Side-chain swaps in a nanobody modeled against a SnoaL-like domain-containing protein

Target, a SnoaL-like domain-containing protein: MTMTMPGPIAKYFAADRTGGEAFADCFAETAIVRDEGQVHEGRAAILRWKSGASAKYSYTSEPFAIEQDGEKTIVLSHLTGNFPGSPIDLRYAFTLEGDRIARLEIGS

Starting nanobody (VHH), numbered sequentially along the chain: EVQLVESGGGLVQPGGSLRLSCAASGFTFSNYHMSWVRQAPGKGLEWIGRIESGGSTYYNPSLESLVTISRDNSKNTLYLQMNSLRAEDTATYYCARIKPIGPSFSAESFYWGQGTTVTVSS

Modelled complex:
């Protein structure tokens, strides 16, 4: 069975390597990304966060599991790249608002 | 306070071998996963491999036959053994400390040494 992801989450992972407006379009205008205790609010800040990560490291992300936990959609993804901690599995906790991501928390 | 000091770099002829060391201080070395990463002149970072606190190793598949990572927790030292060196292995080699499992992927998750330069030339 093909792993089924909600539209904006599938778009998130598809746009992950390229970033840009397609990546930002996955998010609600007031969306929040929390990564390593830092909070990025709004599409502009989220795009800067994504651009910063891509400037330092090159990596691929392959989702391999999805589950629902209350309001959150949990995706586990396998990351491989040139960062010191490679390879690693990360846990993405998405909260959706309509067809957009309202909140994303990333951890391992 | 945290320090990672690489050593063992230098000039080596093609086909030669070299062992790099990374002396760690200022933290409990045995609790941390460690990594080697290199950067050739004018190129981006290339991940070499990781050794976990428990000793398990993971390698970049393209380098796996050429390198061995080990650690000596009693000496707070990380090692990189390189064999059959080629001109394209000329690079600055860095050791890095990886935060314990739990933190997300970010640049702040890693502490880097200053690097040691290896030049492979006849």
């Amino acid at each position: 069975m093909t792993m089924t992801m909600p539209g904006p989450i599938a778009k998130y992972f598809a746009a992950d390597r390229t970033g840009g407006e397609a990546f930002a379009d996955c998010f609600a205008e007031t969306a929040i990304v929390r990564d390593e205790g830092q909070v990025h609010e709004g599409r502009a800040a989220i795009l800067r966060w994504k651009s910063g990560a891509s400037a330092k490291y090159s990596y691929t992300s392959e989702p391999f599991a999805i589950e629902q936990d209350g309001e959150k959609t949990i995706v586990l993804s396998h990351l491989t790249g040139n960062f010191p901690g490679s390879p690693i599995d990360l846990r993405y906790a998405f909260t959706l608002e309509g067809d957009r991501i309202a909140r994303l928390e990333i951890g391992s | 306070e945290v320090q990672l000091v690489e050593s063992g770099g230098g000039l080596v002829q093609p086909g030669g071998s070299l062992r790099l060391s990374c002396a760690a201080s200022g933290f409990t070395f045995s609790n941390y996963h460690m990594s080697w990463v290199r950067q050739a002149p004018g190129k981006g970072l290339e991940w070499i491999g990781r050794i976990e606190s428990g000793g398990s190793t993971y390698y970049n598949p393209s380098l796996e036959s050429l390198v061995t990572i080990s650690r000596d927790n009693s000496k707070n030292t990380l090692y990189l053994q390189m064999n059959s060196l080629r001109a394209e292995d000329t690079a600055t080699y860095y050791c890095a400390r990886i935060k314990p499992i739990g933190p997300s992927f970010s640049a702040e998750s890693f502490y880097w040494g200053q690097g040691t330069t290896v030049t492979v030339s006849s």

All structures and binding outcomes were computed predictions, and none was checked by experiment.

(1) For I98L in the binder's CDR3, the predicted binding verdict was unfavorable. I98 had rested against P84 and G85 in a target loop, whereas the leucine variant could not be placed reliably on the target. Because the two side chains are equal in size, shape probably mattered, particularly isoleucine's branch next to the backbone. The starting design remained the parent sequence.

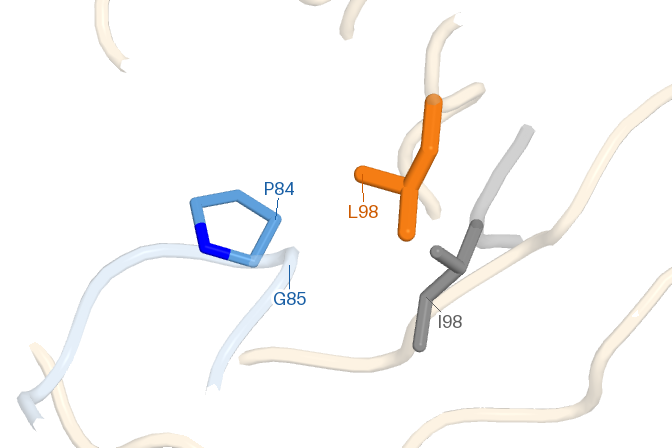
Binder swap I98L beside target P84 and G85, with the old side chain gray, the new one orange and target residues blue. Dashes in these pictures mark polar contacts in a single prediction; only those that persist from model to model count as bonds in the text.

(2) The modeled complex suggested that P100L in CDR3 tightened binding relative to the parent sequence. P100 had made no consistent contact, but leucine reached target E36. Binder I101 gained packing against target G85 and I88, and a backbone hydrogen bond to E36 passed from binder S104 to G102, with S104 also losing its packing there. Removing the rigid proline may have let CDR3 settle differently. P100L was carried forward.

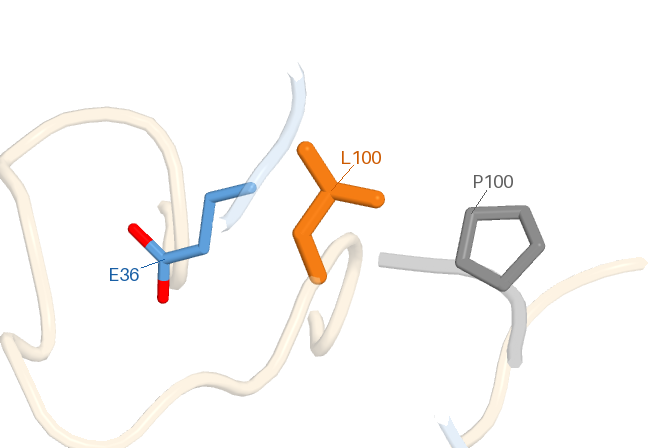
P100L near target E36, with the old binder laid onto the new pose.

(3) S35I in CDR1 and R50F in CDR2 were modeled together and appeared to impair binding severely. Binder S35 had hydrogen-bonded to the backbone of target P84, and R50 to that of G85, S86 and P87. Neither hydrophobic replacement can supply such bonds, which may explain why no dependable complex emerged. The pair was discarded.

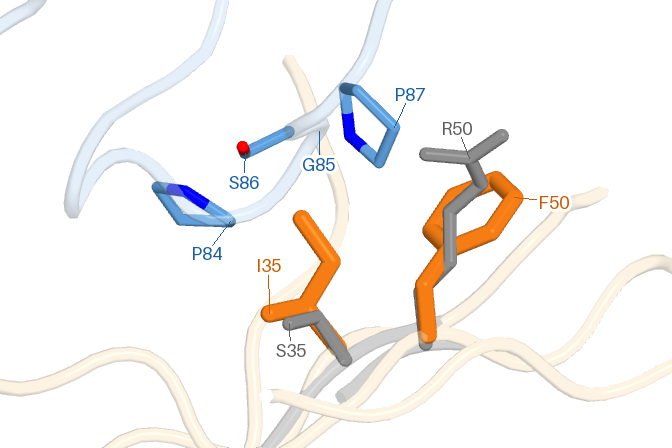
S35I and R50F laid onto the earlier pose, beside target P84 through P87.

(4) For I98K, the computed verdict on binding was strongly unfavorable. The contacts of binder I98 with target P84 and G85 gave way to an uncertain placement. A long, charged lysine was presumably ill suited to lying against a nonpolar proline ring, and isoleucine was retained.

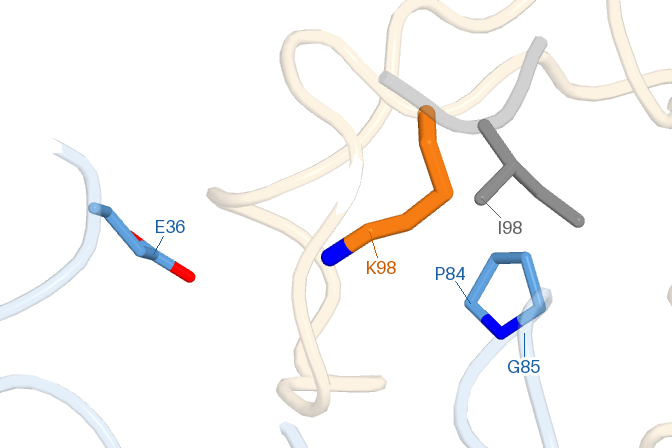
I98K laid onto the earlier pose, near target E36, P84 and G85.

(5) The model suggested that I98L with G102I in CDR3 greatly loosened binding. Binder I98 had touched target P84 and G85, and the G102 backbone had bonded to target E36, but the variant found no convincing orientation. Leucine had already fared poorly alone, and bulk in place of a flexible glycine may have added to the problem. Neither swap was kept.

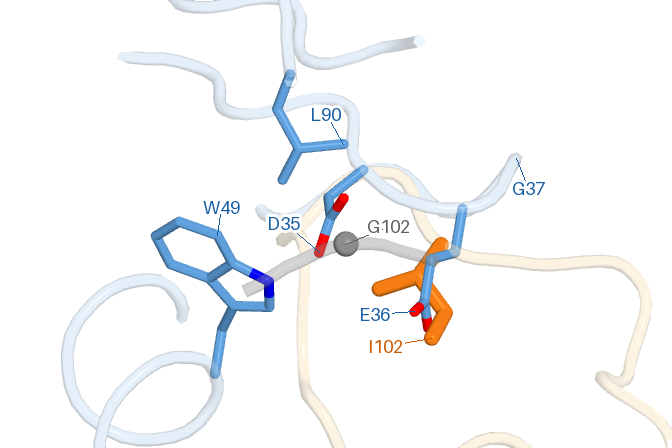
G102I laid onto the earlier pose, among target D35, E36, G37, W49 and L90.

(6) This variant combined S35W with F105H in CDR3, and predicted binding fell sharply. Binder S35 had fitted against target P84, while binder F105 had lain among the target aromatics Y57, Y59 and F83. No reliable arrangement remained. Tryptophan could have crowded the first site and the more polar histidine could have matched the second poorly, but their effects were not separated. Both were dropped.

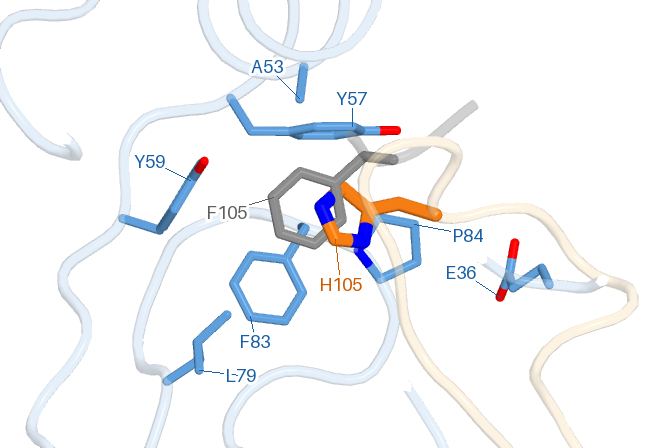
F105H with nearby target residues, including Y57, Y59 and F83.

(7) With S35R alone, the predicted verdict was strongly unfavorable. Serine had both touched target P84 and hydrogen-bonded to its backbone, whereas arginine left the binder without a well-defined position. Together with the isoleucine and tryptophan variants, this suggested room for only a small side chain. S35 stayed.

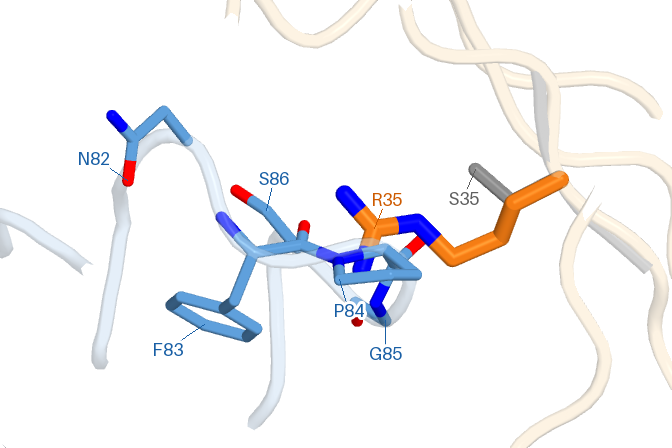
S35R laid onto the earlier pose, beside target N82 through S86.

(8) The modeled complex indicated that I98V with P103V, both in CDR3, tightened binding substantially. V98 preserved the contacts with target P84 and G85. P103 had rested on target D35, W49 and I106; valine kept the W49 contact and made backbone hydrogen bonds to D35 and E36, plausibly helped by the amide hydrogen that proline lacks. Binder L100 gained target F83 and G85, and binder Y58 met target P87. Meanwhile, binder I101 left target G85 and I88, and G102 lost its bond to E36. Neither swap could be credited alone, and both entered the parent sequence.

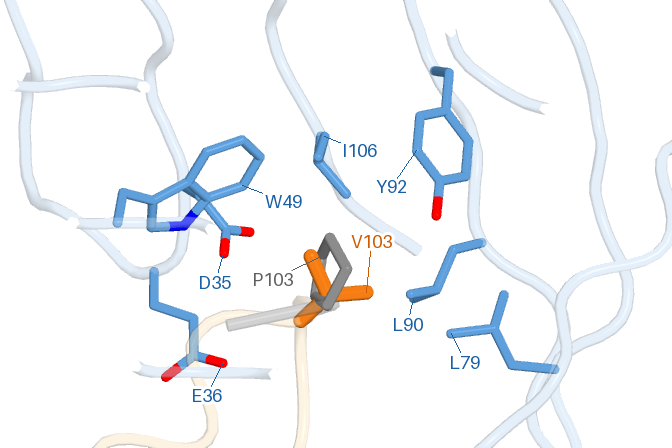
P103V with nearby target residues, including D35, E36, W49 and I106.

(9) Modeled here were V103W and F110M in CDR3, which appeared to weaken binding greatly. Binder V103 had sat against target W49, and F110 against target Y57, F83 and P84. The variant had no trustworthy placement, perhaps because tryptophan was too large or because methionine could not replace a flat ring among aromatic neighbors. The parent sequence was unchanged.

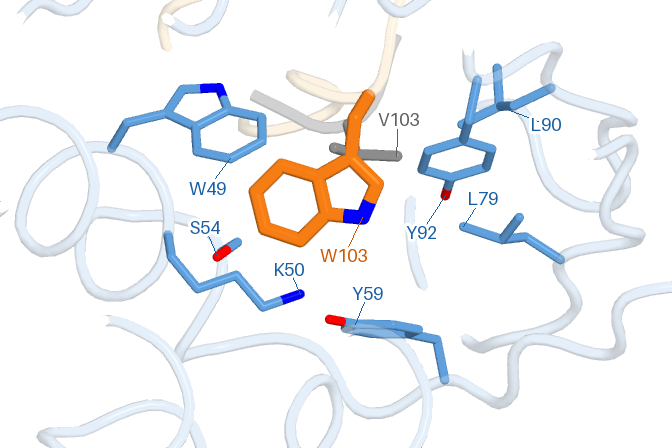
V103W with nearby target residues, including W49, Y59, L79 and Y92.

(10) For L100F with I101T in CDR3, the computed verdict was heavily unfavorable. Binder L100 had contacted target F83, G85 and I88, and I101 had leaned on target E36. No credible complex was obtained. A rigid ring may have fitted the leucine site badly, or the smaller, polar threonine may have given up useful packing. Both swaps were set aside.

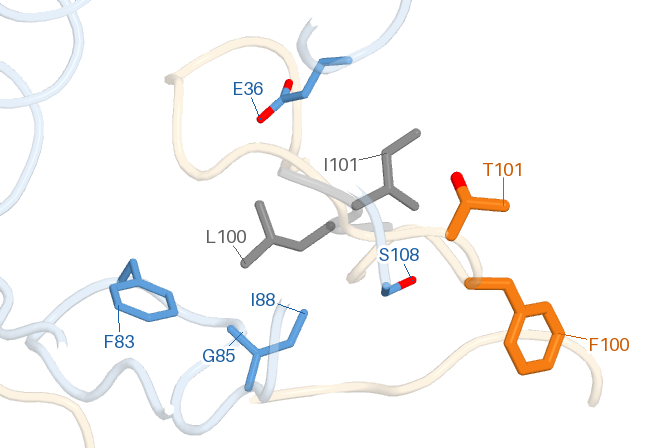
L100F and I101T laid onto the earlier pose, near target E36, F83, G85 and I88.

(11) The modeled complex suggested that A96T with L100D in CDR3 loosened binding markedly. T96 still touched target P84, as alanine had, but D100 lost leucine's contacts with target F83, G85 and I88 and only grazed E36. Binder G102 regained a backbone bond to E36, yet binder S35 disengaged from P84 and framework L45 lost its backbone bond to target N82. A carboxylate probably suited the hydrophobic patch poorly, although threonine may also have disturbed the fit around P84. The pair was rejected.

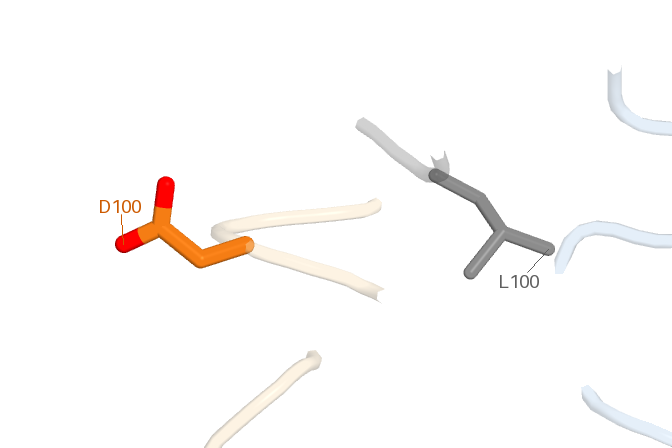
L100D, with the old binder laid onto the new pose and no target residue close enough to draw.

(12) S104R and F105Y in CDR3 were modeled jointly and appeared to impair binding severely. The binder's S104 side chain had hydrogen-bonded to target D35 and W49, and its backbone to D35, E36 and K56. F105 had nestled against target A53, Y57, Y59 and F83. The variant could not be positioned with confidence, possibly because arginine overfilled a compact polar site or tyrosine brought a hydroxyl into a nonpolar one. Neither was adopted.

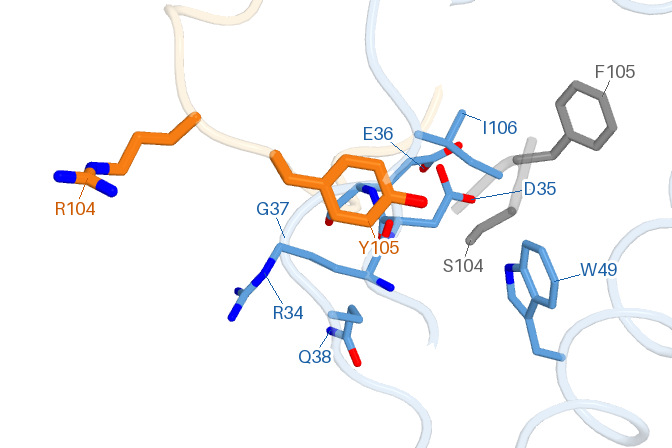
S104R and F105Y laid onto the earlier pose, near target R34 through Q38, W49 and I106.

(13) For V98R with I101P, the predicted binding verdict was strongly unfavorable. Binder V98 had packed against target P84 and G85, and I101 against target E36, but no settled interface replaced these contacts. Arginine recalled the poor result with lysine at position 98, while proline may have constrained CDR3. The parent sequence stood.

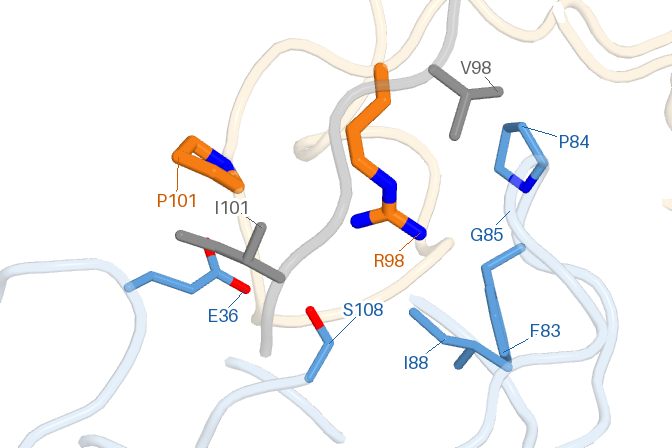
V98R and I101P laid onto the earlier pose, near target E36, F83, P84 and G85.

(14) The model suggested that R50Q with G102A left binding far looser than in the parent sequence. Binder R50 had bonded to the target backbone from G85 to P87, whereas G102 had only brushed target D35, E36, L90 and I106. The variant's orientation was uncertain. Glutamine may have lacked arginine's reach and spread of hydrogen-bond donors, though a conformational need for glycine was also possible. Both swaps were dropped.

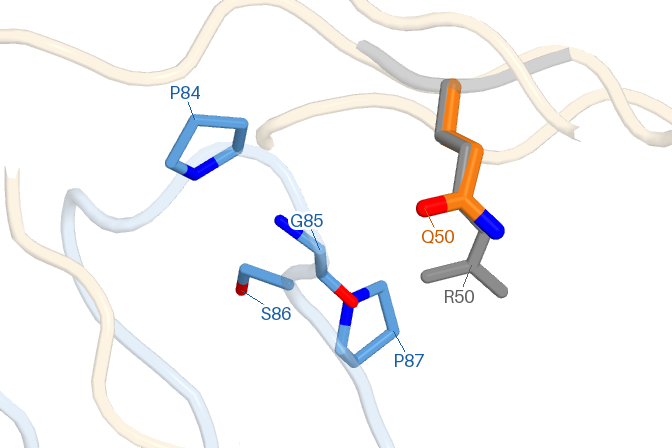
R50Q laid onto the earlier pose, beside target P84 through P87.

(15) This variant paired V98L with G102S, and modeled binding was much weaker. Binder V98 had sat on target P84 and G85, with G102 making only glancing contact, and the variant yielded no reliable complex. The result was consistent with a preference for beta-branching at position 98, but left the effect of serine unresolved. Neither swap was retained.

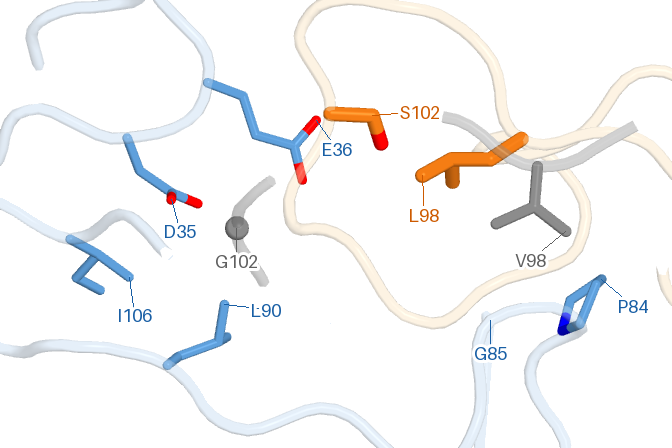
V98L and G102S laid onto the earlier pose, near target D35, E36, P84 and G85.

(16) For H33D in CDR1 with V103A, the predicted binding verdict was favorable. Binder residue 33 made no persistent target contact as either histidine or aspartate. A103 kept the backbone hydrogen bond to target D35, but lacked valine's bond to E36 and its packing against W49. The contacts therefore did not explain the gain. Both swaps were carried forward.

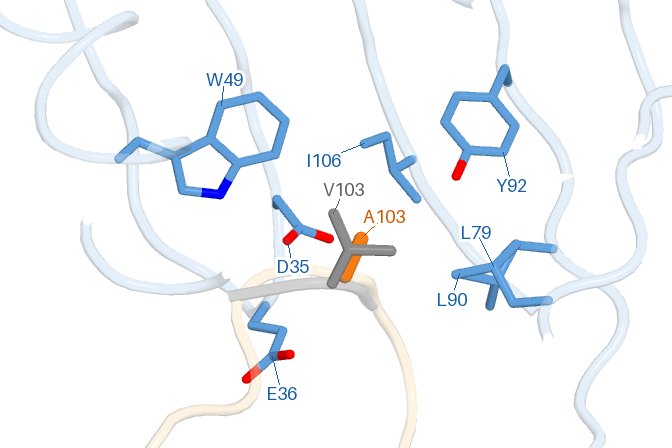
V103A with nearby target residues, including D35, E36 and W49.

(17) The modeled complex suggested that Y58H in CDR2 with A103I left binding about the same. H58 lay against target P87, as tyrosine had. I103 added a backbone bond to target E36 and packing against target W49 and I106, while the binder's framework W47 lost its hydrogen bond to target P84. Gains and losses may have offset each other, and the parent sequence was kept.

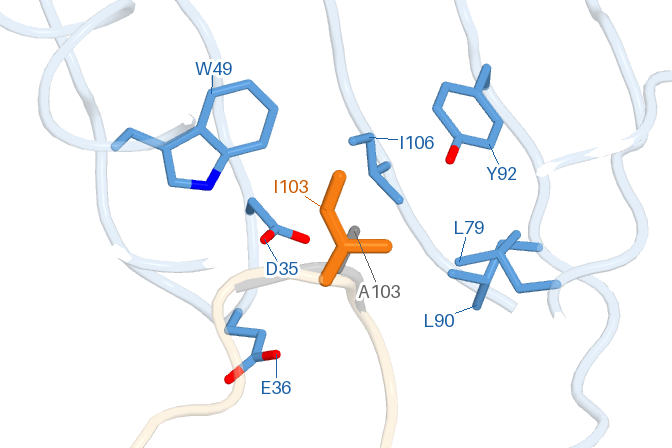
A103I with nearby target residues, including D35, E36, W49 and I106.

(18) Modeled in this case were L100G and A103P, which appeared to impair binding greatly. Glycine removed the side chain that had covered target F83, G85 and I88, and proline removed the amide hydrogen where the binder backbone had bonded to target D35. No dependable placement resulted. Since earlier parent sequences had accommodated P103, the glycine or the combination seemed the likelier cause. The pair was discarded.

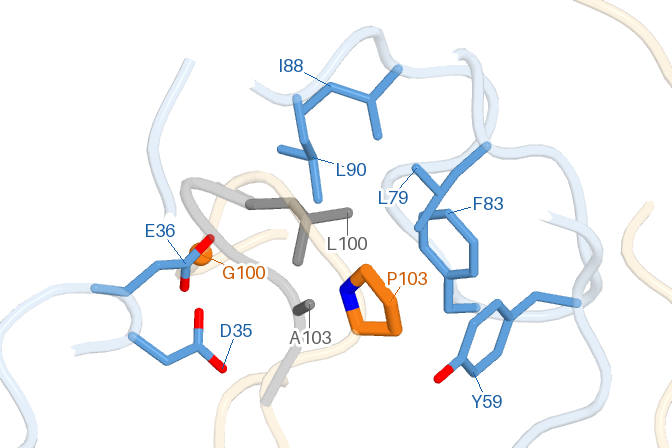
L100G and A103P with nearby target residues, including D35, E36, F83 and I88.

The best design overall was variant 16, which differed from the start by H33D, I98V, P100L and P103A. Its interface was modeled with confidence, and its predicted binding was far better than that of the starting nanobody.

Final sequence: EVQLVESGGGLVQPGGSLRLSCAASGFTFSNYDMSWVRQAPGKGLEWIGRIESGGSTYYNPSLESLVTISRDNSKNTLYLQMNSLRAEDTATYYCARVKLIGASFSAESFYWGQGTTVTVSS

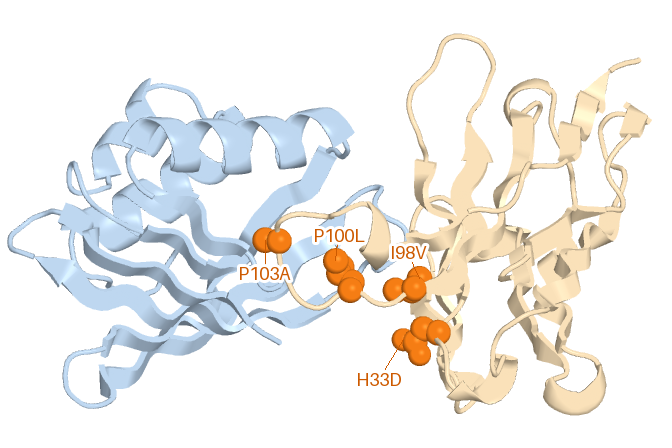
The whole final complex, with the target pale blue, the binder pale orange and side chains that differ from the start as orange spheres.

The predictions favored a binder that enclosed the target loop from N82 to I88. Binder V37, W47, A96, V98, F110 and W112 surrounded target P84, while a small, polar S35 and a long, hydrogen-donating R50 engaged the loop's backbone. Position 98 did best with beta-branched valine or isoleucine, and position 100 with leucine against target F83, G85 and I88. Phenylalanines at 105 and 110 met the aromatic patch around target Y57 and F83. Binder residues 103 to 106 offered backbone hydrogen bonds to target D35 and E36, supported by serine side chains at 104, 106 and 109. Position 103 accepted alanine, valine or isoleucine.

The predictions disfavored larger side chains at binder position 35 and leucine or positive charge at 98. On the less certain evidence of paired swaps, they also argued against aspartate, glycine or phenylalanine at 100, tryptophan at 103, and the replacements tried for binder R50, I101, G102, S104, F105 and F110.